Biochemist: The target is a pentapeptide repeats family protein from Streptomycetaceae, possibly just one domain of it, and the binder is a nanobody.

Target sequence: MDRQQGHPRRLPRLQADGRHAEDVTLDDVLFENCKLDYSTFTRVRTVGPLIFSQCFLRETTFDAADLSTAAFEGCDLRLAEFGGGTYRHLDLRGNDLSQLRGLASLKQVIIDHGQTPQLAEALAAELDVTYGEDLDDK

Starting nanobody: QVQLVESGGGLVQPGGRLRLSCAASGFTGGIRRMQWYRQSPGTERELVAAIWLIWGDIDYGDSVKGRFTISRDNAKTTVYLEMNSLKPEDTATYYCSALGRFTQYWGRGTQVTVSS

Here is the predicted structure of the unmutated complex.
Amino acid sequence: MDRQQGHPRRLPRLQADGRHAEDVTLDDVLFENCKLDYSTFTRVRTVGPLIFSQCFLRETTFDAADLSTAAFEGCDLRLAEFGGGTYRHLDLRGNDLSQLRGLASLKQVIIDHGQTPQLAEALAAELDVTYGEDLDDK
Amino acid sequence: QVQLVESGGGLVQPGGRLRLSCAASGFTGGIRRMQWYRQSPGTERELVAAIWLIWGDIDYGDSVKGRFTISRDNAKTTVYLEMNSLKPEDTATYYCSALGRFTQYWGRGTQVTVSS
């Protein structure tokens, strides 16, 4: 991992207990090893780097957010949802994407090629597809 | 090694114009966005303009929309900031910056002074 930090910003390392983060602008912010399950980030705007590293983000919702400069790495994103907003350029490499929600919002995000089947799986769940092997044998 | 060198700053009257340049070198890949920030004494840096290297999207800070234009010259990895209708409030040190995945690189800055 090639990383260089020149301008750290301070956010408290508080465990989100369902708190709503609303109408904040983030620049040069790092969440590392944070427990953020079930959190809600509404109208959060990024103007510089926002990094989630090794965070627990199960069922976290990003709503009407601009996460263009954000990167997630090694995060638990099960049932995390991206709704309404701008996610173009969001970097999702290094995560399991198979249970993401809100895929219609994830236009022009950055993934590894090997993550493509994970997105297909997430989309199948979002579309409530029926797999033929689940049909009963009589 | 990554280097960002700004030029084109100076003193200008209100309503005037300047063109800032940022010459980037030492990049072999991985840069997602190049941008200009500015900072006045006693304030925090603020984003002025940004250009994404994939798809060419452009973002501007609210205070400069319609007056400033960011552009890029791929041949030399040079980024420009055209600054029109300058106001005393635009007086600041302007920094070129480049955003990688986890790293943000900074130039040393160039001074712009708009004197009324």

Where is the site?

Structural biologist: It spans the target's strand residues Ile51 and Ala70 to Glu73, and loops bearing Val47, Pro49, Thr69, Arg88, His89, Asp91 and Arg93. Numbering is sequential along each chain, without an antibody scheme. All structures and effects here are computed, and none is confirmed by experiment.

Biochemist: What does valine in place of the nanobody's Asp57 do?

Structural biologist: It is predicted to impair binding severely. Asp57, in CDR2, forms a salt bridge with target Arg88 and a hydrogen bond with target His89. Valine can make neither, and the mutant has no reliable pose.

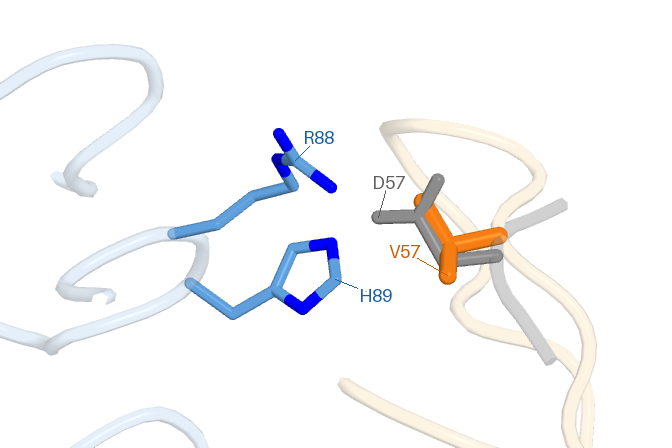
Valine in place of Asp57 near Arg88 and His89, with the old side chain gray, the new orange and target residues blue. Dashes in these pictures mark polar contacts in a single prediction; the text counts only contacts that most of the models share.

Biochemist: And isoleucine in place of Asp57, with tyrosine in place of Phe102?

Structural biologist: The predicted effect is strongly negative, with no dependable placement. Phe102, in CDR3, lies against target Ile51 and Glu73, but losing Asp57's charge could suffice to explain this.

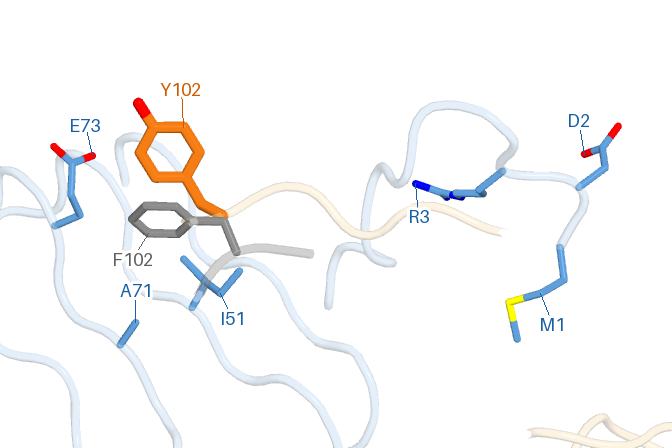
Tyrosine in place of Phe102, with target Ile51, Ala71 and Glu73.

Biochemist: Phenylalanine in place of Leu99?

Structural biologist: That is predicted to improve binding, and becomes the running best. This CDR3 position still rests on target Pro49 and Thr69, while the nanobody's Arg32 gains a hydrogen bond to that threonine's backbone. A flat ring probably fits the proline better.

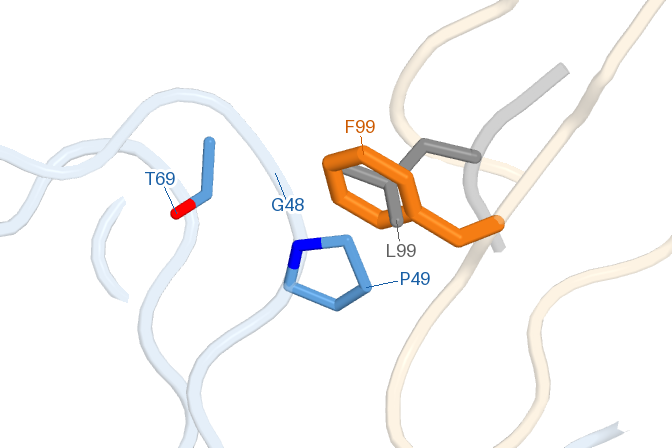
Phenylalanine in place of Leu99, with target Pro49 and Thr69.

Biochemist: From there, isoleucine in place of Phe99 and histidine in place of Arg101?

Structural biologist: Together they are predicted to be very harmful, leaving the pose uncertain. The ring goes, as does the arginine whose salt bridge reaches target Asp91 from CDR3. Either could matter.

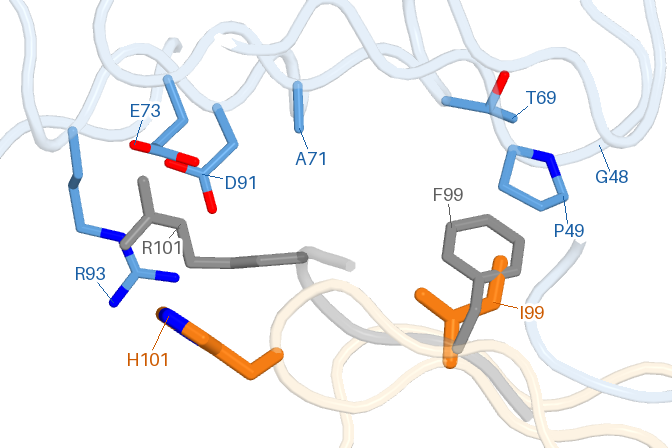
Isoleucine at 99 and histidine at 101, overlaid on the earlier pose near target Pro49, Asp91 and Arg93.

Biochemist: What about glycine in place of Asp57 and tryptophan in place of Phe99?

Structural biologist: The pair is predicted to impair binding greatly, and no convincing complex emerges. Glycine removes the partner of target Arg88, so tryptophan's bulk cannot be judged separately.

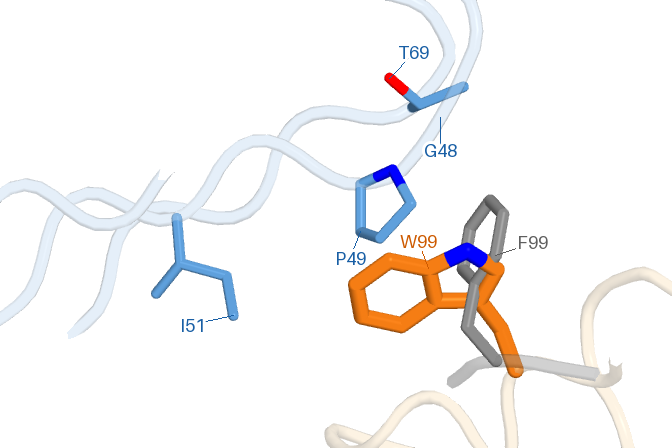
Tryptophan in place of Phe99, overlaid on the earlier pose near target Pro49 and Thr69.

Biochemist: Asparagine in place of Asp57?

Structural biologist: The predicted effect is sharply negative, without a trustworthy pose. Asparagine keeps aspartate's size and can hydrogen bond, which suggests that the negative charge is what counts beside target Arg88.

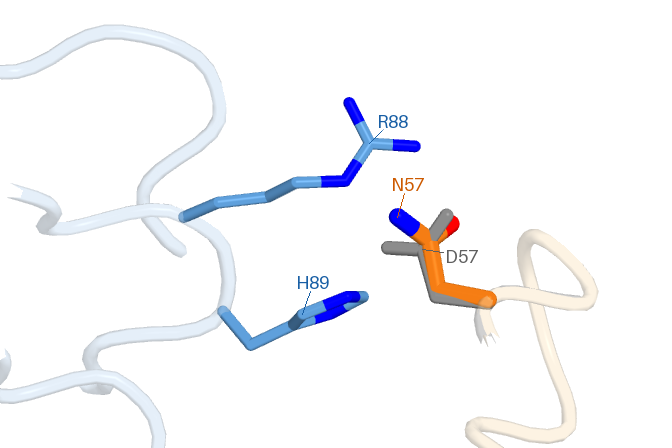
Asparagine in place of Asp57, overlaid on the earlier pose near target Arg88 and His89.

Biochemist: Tyrosine in place of Phe99?

Structural biologist: This substitution is predicted to be very harmful. Tyrosine retains target Pro49 and Thr69 and adds a hydrogen bond to the latter's backbone, while framework Leu47 loses touch with target Val47. Accommodating the hydroxyl may shift the nanobody, though these contacts hardly explain so large a drop.

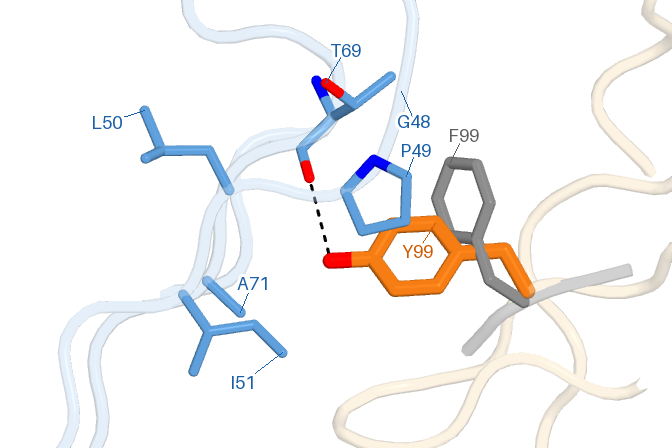
Tyrosine in place of Phe99, with target Pro49, Ile51 and Thr69.

Biochemist: Suppose lysine in place of Arg32 accompanies tyrosine in place of Phe99?

Structural biologist: That mutant is predicted to impair binding heavily. Arg32, in CDR1, hydrogen bonds to the target backbone at Ser68, Thr69, Ala70 and His89. Lysine trades this network for a salt bridge with target Asp91, and tyrosine touches only target Pro49. Tyrosine already fares badly alone, so lysine's share is unclear.

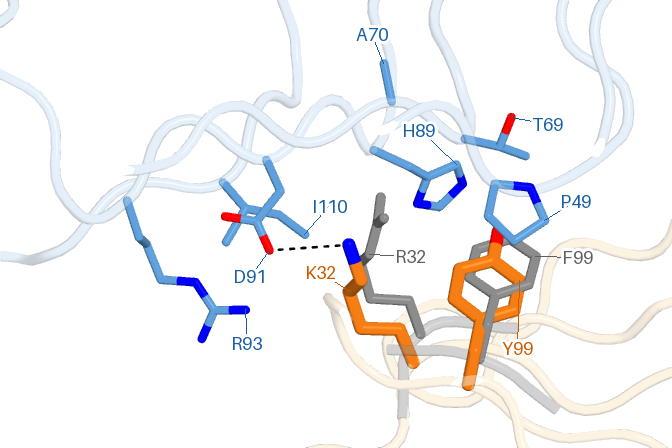
Lysine at 32 and tyrosine at 99, with target Pro49, Thr69 and Asp91.

Biochemist: Alanine in place of Arg32, plus leucine in place of Ile54?

Structural biologist: The predicted effect is large and negative, and the placement is unreliable. Ile54, in CDR2, only grazes target Ile110, so losing arginine's backbone bonds is the likelier cause.

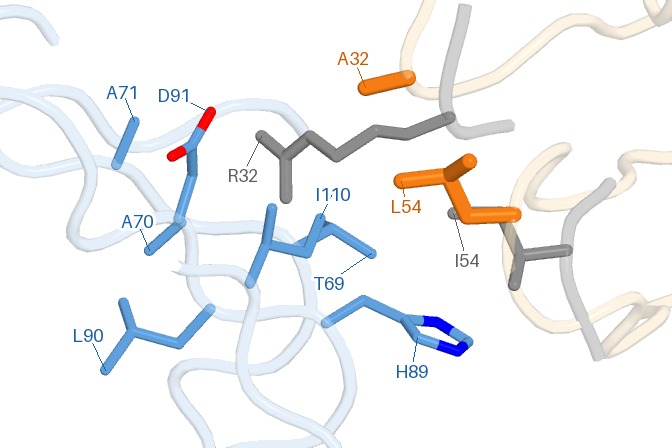
Alanine at 32 and leucine at 54, with target Ala70, His89 and Ile110.

Biochemist: How about tyrosine in place of Arg33 and lysine in place of Arg101?

Structural biologist: They are predicted to be highly harmful. The nanobody adopts a different pose, with position 33 in CDR1 exchanging its hydrogen bond to target Val47's backbone for contacts with target Pro49 and Thr69. Lys101 holds nothing steadily, so keeping the charge does not preserve arginine's contacts here.

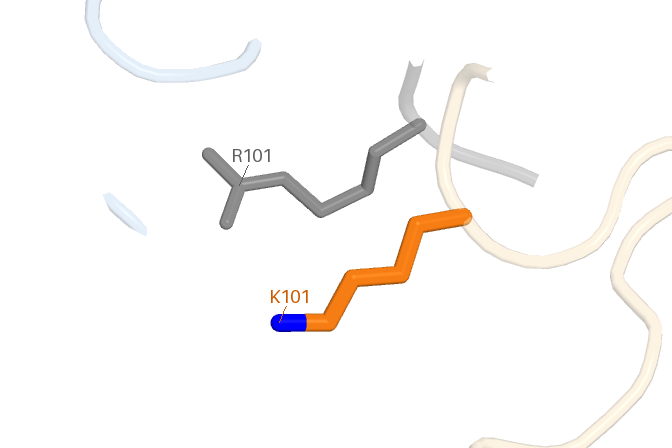
Lysine in place of Arg101, with the old binder overlaid on the new pose.

Biochemist: Serine in place of Gly29, with glutamine in place of Arg101?

Structural biologist: The predicted effect is positive, making this the running best. Glutamine replaces the salt bridge to target Asp91 with a hydrogen bond, keeps the bond to target Arg93's backbone, and removes a positive charge beside that arginine. The nanobody's Phe102 also gains contact with target Phe72. Relieved repulsion is a plausible reason, since position 29 makes no stable contact either way, but neither substitution is isolated.

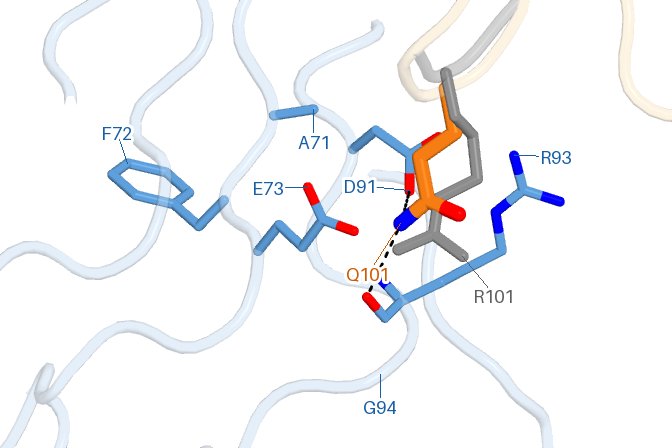
Glutamine in place of Arg101, with target Phe72, Asp91 and Arg93.

Biochemist: Next, serine in place of Asp57 and methionine in place of Gln104?

Structural biologist: This combination is predicted to impair binding badly, and yields no credible pose. Gln104, in CDR3, lies against target Pro49, but the missing charge at 57 obscures methionine's effect.

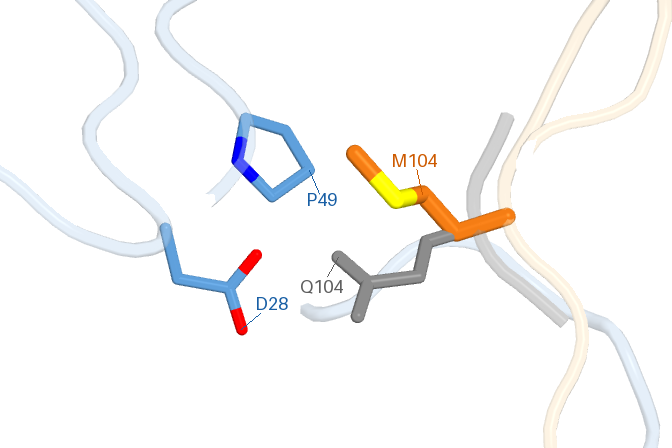
Methionine in place of Gln104, overlaid on the earlier pose near target Asp28 and Pro49.

Biochemist: Tyrosine in place of Gln104?

Structural biologist: Even alone, it is predicted to be very harmful. The ring may be too bulky for glutamine's spot beside target Pro49, though no firm pose exists to show it.

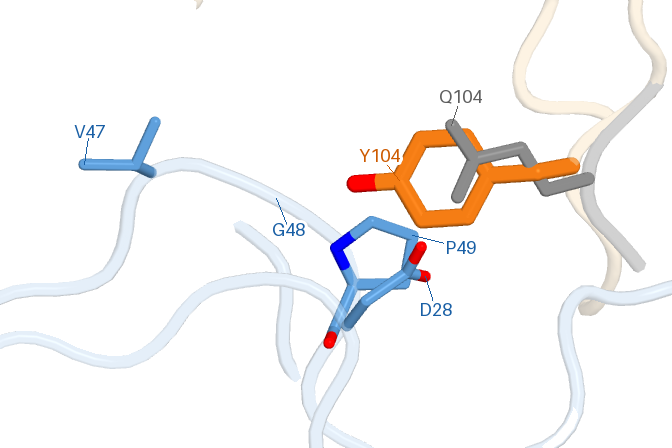
Tyrosine in place of Gln104, overlaid on the earlier pose near target Asp28 and Pro49.

Biochemist: Serine in place of Arg32, with leucine in place of Ile54?

Structural biologist: The predicted effect is severely negative, with the complex unresolved. Serine is presumably too short for arginine's backbone bonds and cannot supply the salt bridge it now makes with target Asp91. Leucine's part remains unknown.

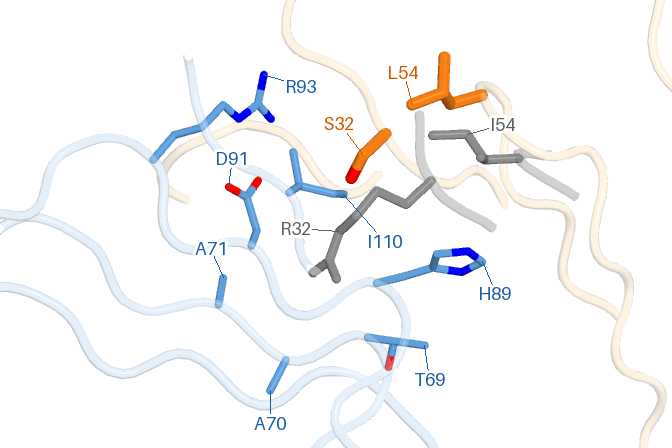
Serine at 32 and leucine at 54, with target Thr69, His89 and Asp91.

Biochemist: Glutamine in place of Asp57?

Structural biologist: It is predicted to impair binding drastically, again without a secure pose. A longer neutral amide apparently cannot replace the charge facing target Arg88 either.

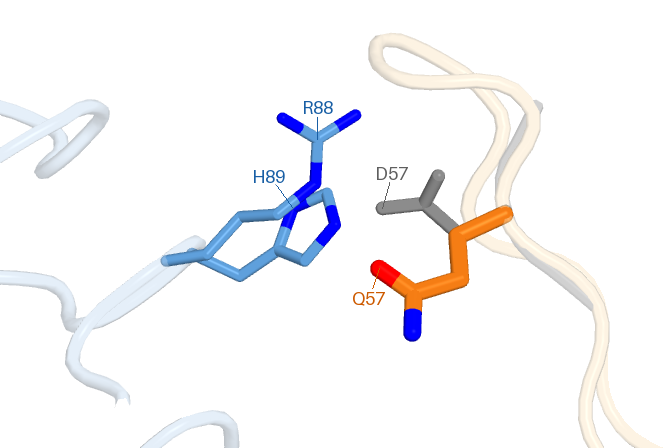
Glutamine in place of Asp57, overlaid on the earlier pose near target Arg88 and His89.

Biochemist: Histidine in place of Trp52, and asparagine in place of Gln101?

Structural biologist: These are predicted to be very harmful, leaving the placement in doubt. Trp52, in CDR2, covers target Ser68, Thr69 and His89, while Gln101 reaches target Asp91 and Arg93. Both replacements are smaller, and either might fall short.

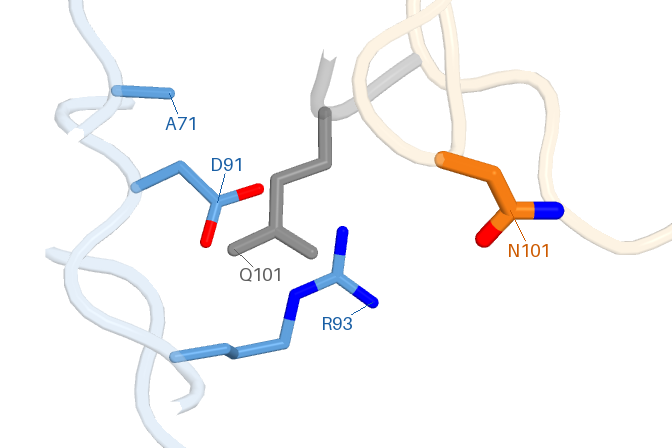
Asparagine in place of Gln101, overlaid on the earlier pose near target Asp91 and Arg93.

Biochemist: Threonine in place of Ile58?

Structural biologist: The predicted effect is strongly negative, with no reliable pose. This CDR2 isoleucine has no lasting contact with the target, so the contacts offer no explanation.

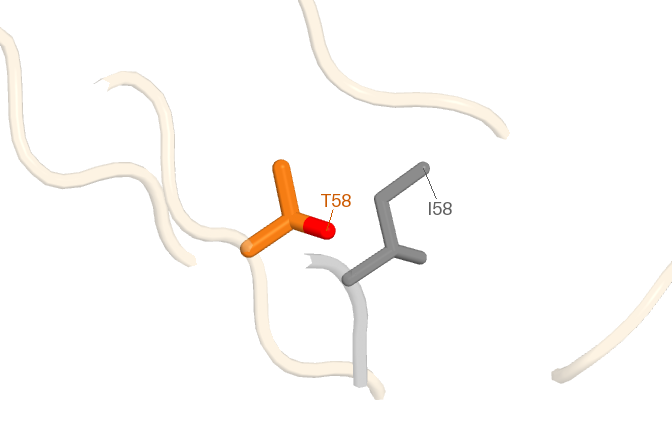
Close-up of threonine in place of Ile58.

Biochemist: And aspartate in place of Trp55, together with threonine in place of Ile58?

Structural biologist: That pair is predicted to be helpful, and becomes the running best. Trp55, in CDR2, lies against target Arg88, His89 and Gln108, whereas aspartate forms a salt bridge with Arg88 and a hydrogen bond with His89. The nanobody's Asp57 now packs against that histidine instead of bonding to it, and Arg32 gives up target Thr69 and Ile110. Framework Arg45 gains contact with target Met1. Since Thr58 makes no stable contact and fares badly alone, the added negative charge probably drives the gain.

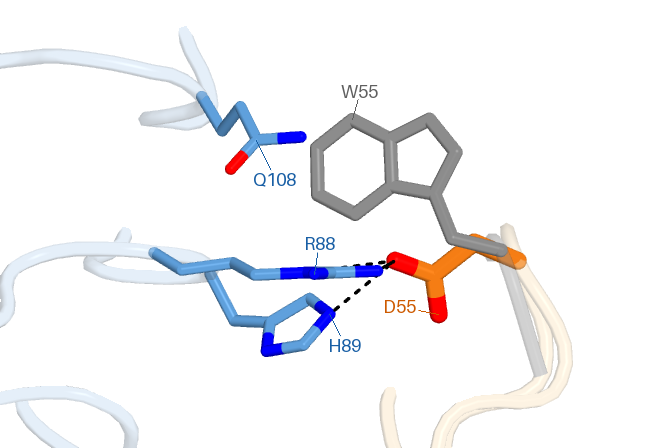
Aspartate in place of Trp55, with target Arg88, His89 and Gln108.

Biochemist: Which design is best overall?

Structural biologist: That last mutant, carrying Ser29, Asp55, Thr58, Phe99 and Gln101. It is predicted to bind far better than the start, with a confidently modelled interface.

Final nanobody: QVQLVESGGGLVQPGGRLRLSCAASGFTSGIRRMQWYRQSPGTERELVAAIWLIDGDTDYGDSVKGRFTISRDNAKTTVYLEMNSLKPEDTATYYCSAFGQFTQYWGRGTQVTVSS

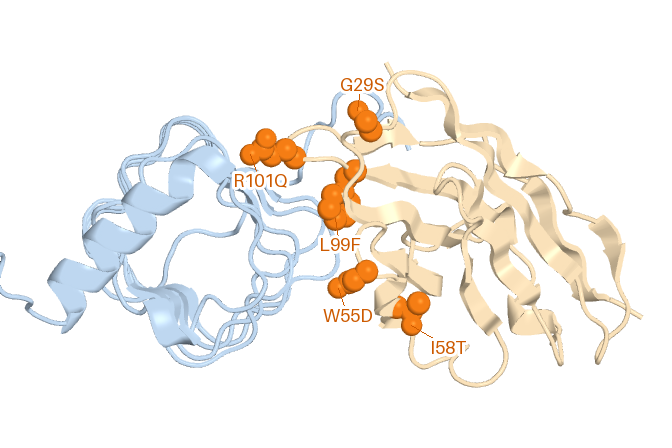
The final complex, with the target pale blue, the binder pale orange and side chains changed from the start as orange spheres.

Biochemist: So what does this target want from a binder?

Structural biologist: The predictions favor negative charge facing target Arg88 and His89, from aspartate at nanobody position 57 and probably 55. They favor phenylalanine at 99 against target Pro49 and Thr69, and glutamine at 101 beside target Asp91 and Arg93. Arg32's backbone bonds appear worth keeping, as do the contacts of Arg33, Trp52 and Phe102, although these residues change only in paired substitutions. The predictions argue against neutral residues at 57, tyrosine at 99 or 104, and threonine at 58 without the accompanying aspartate at 55.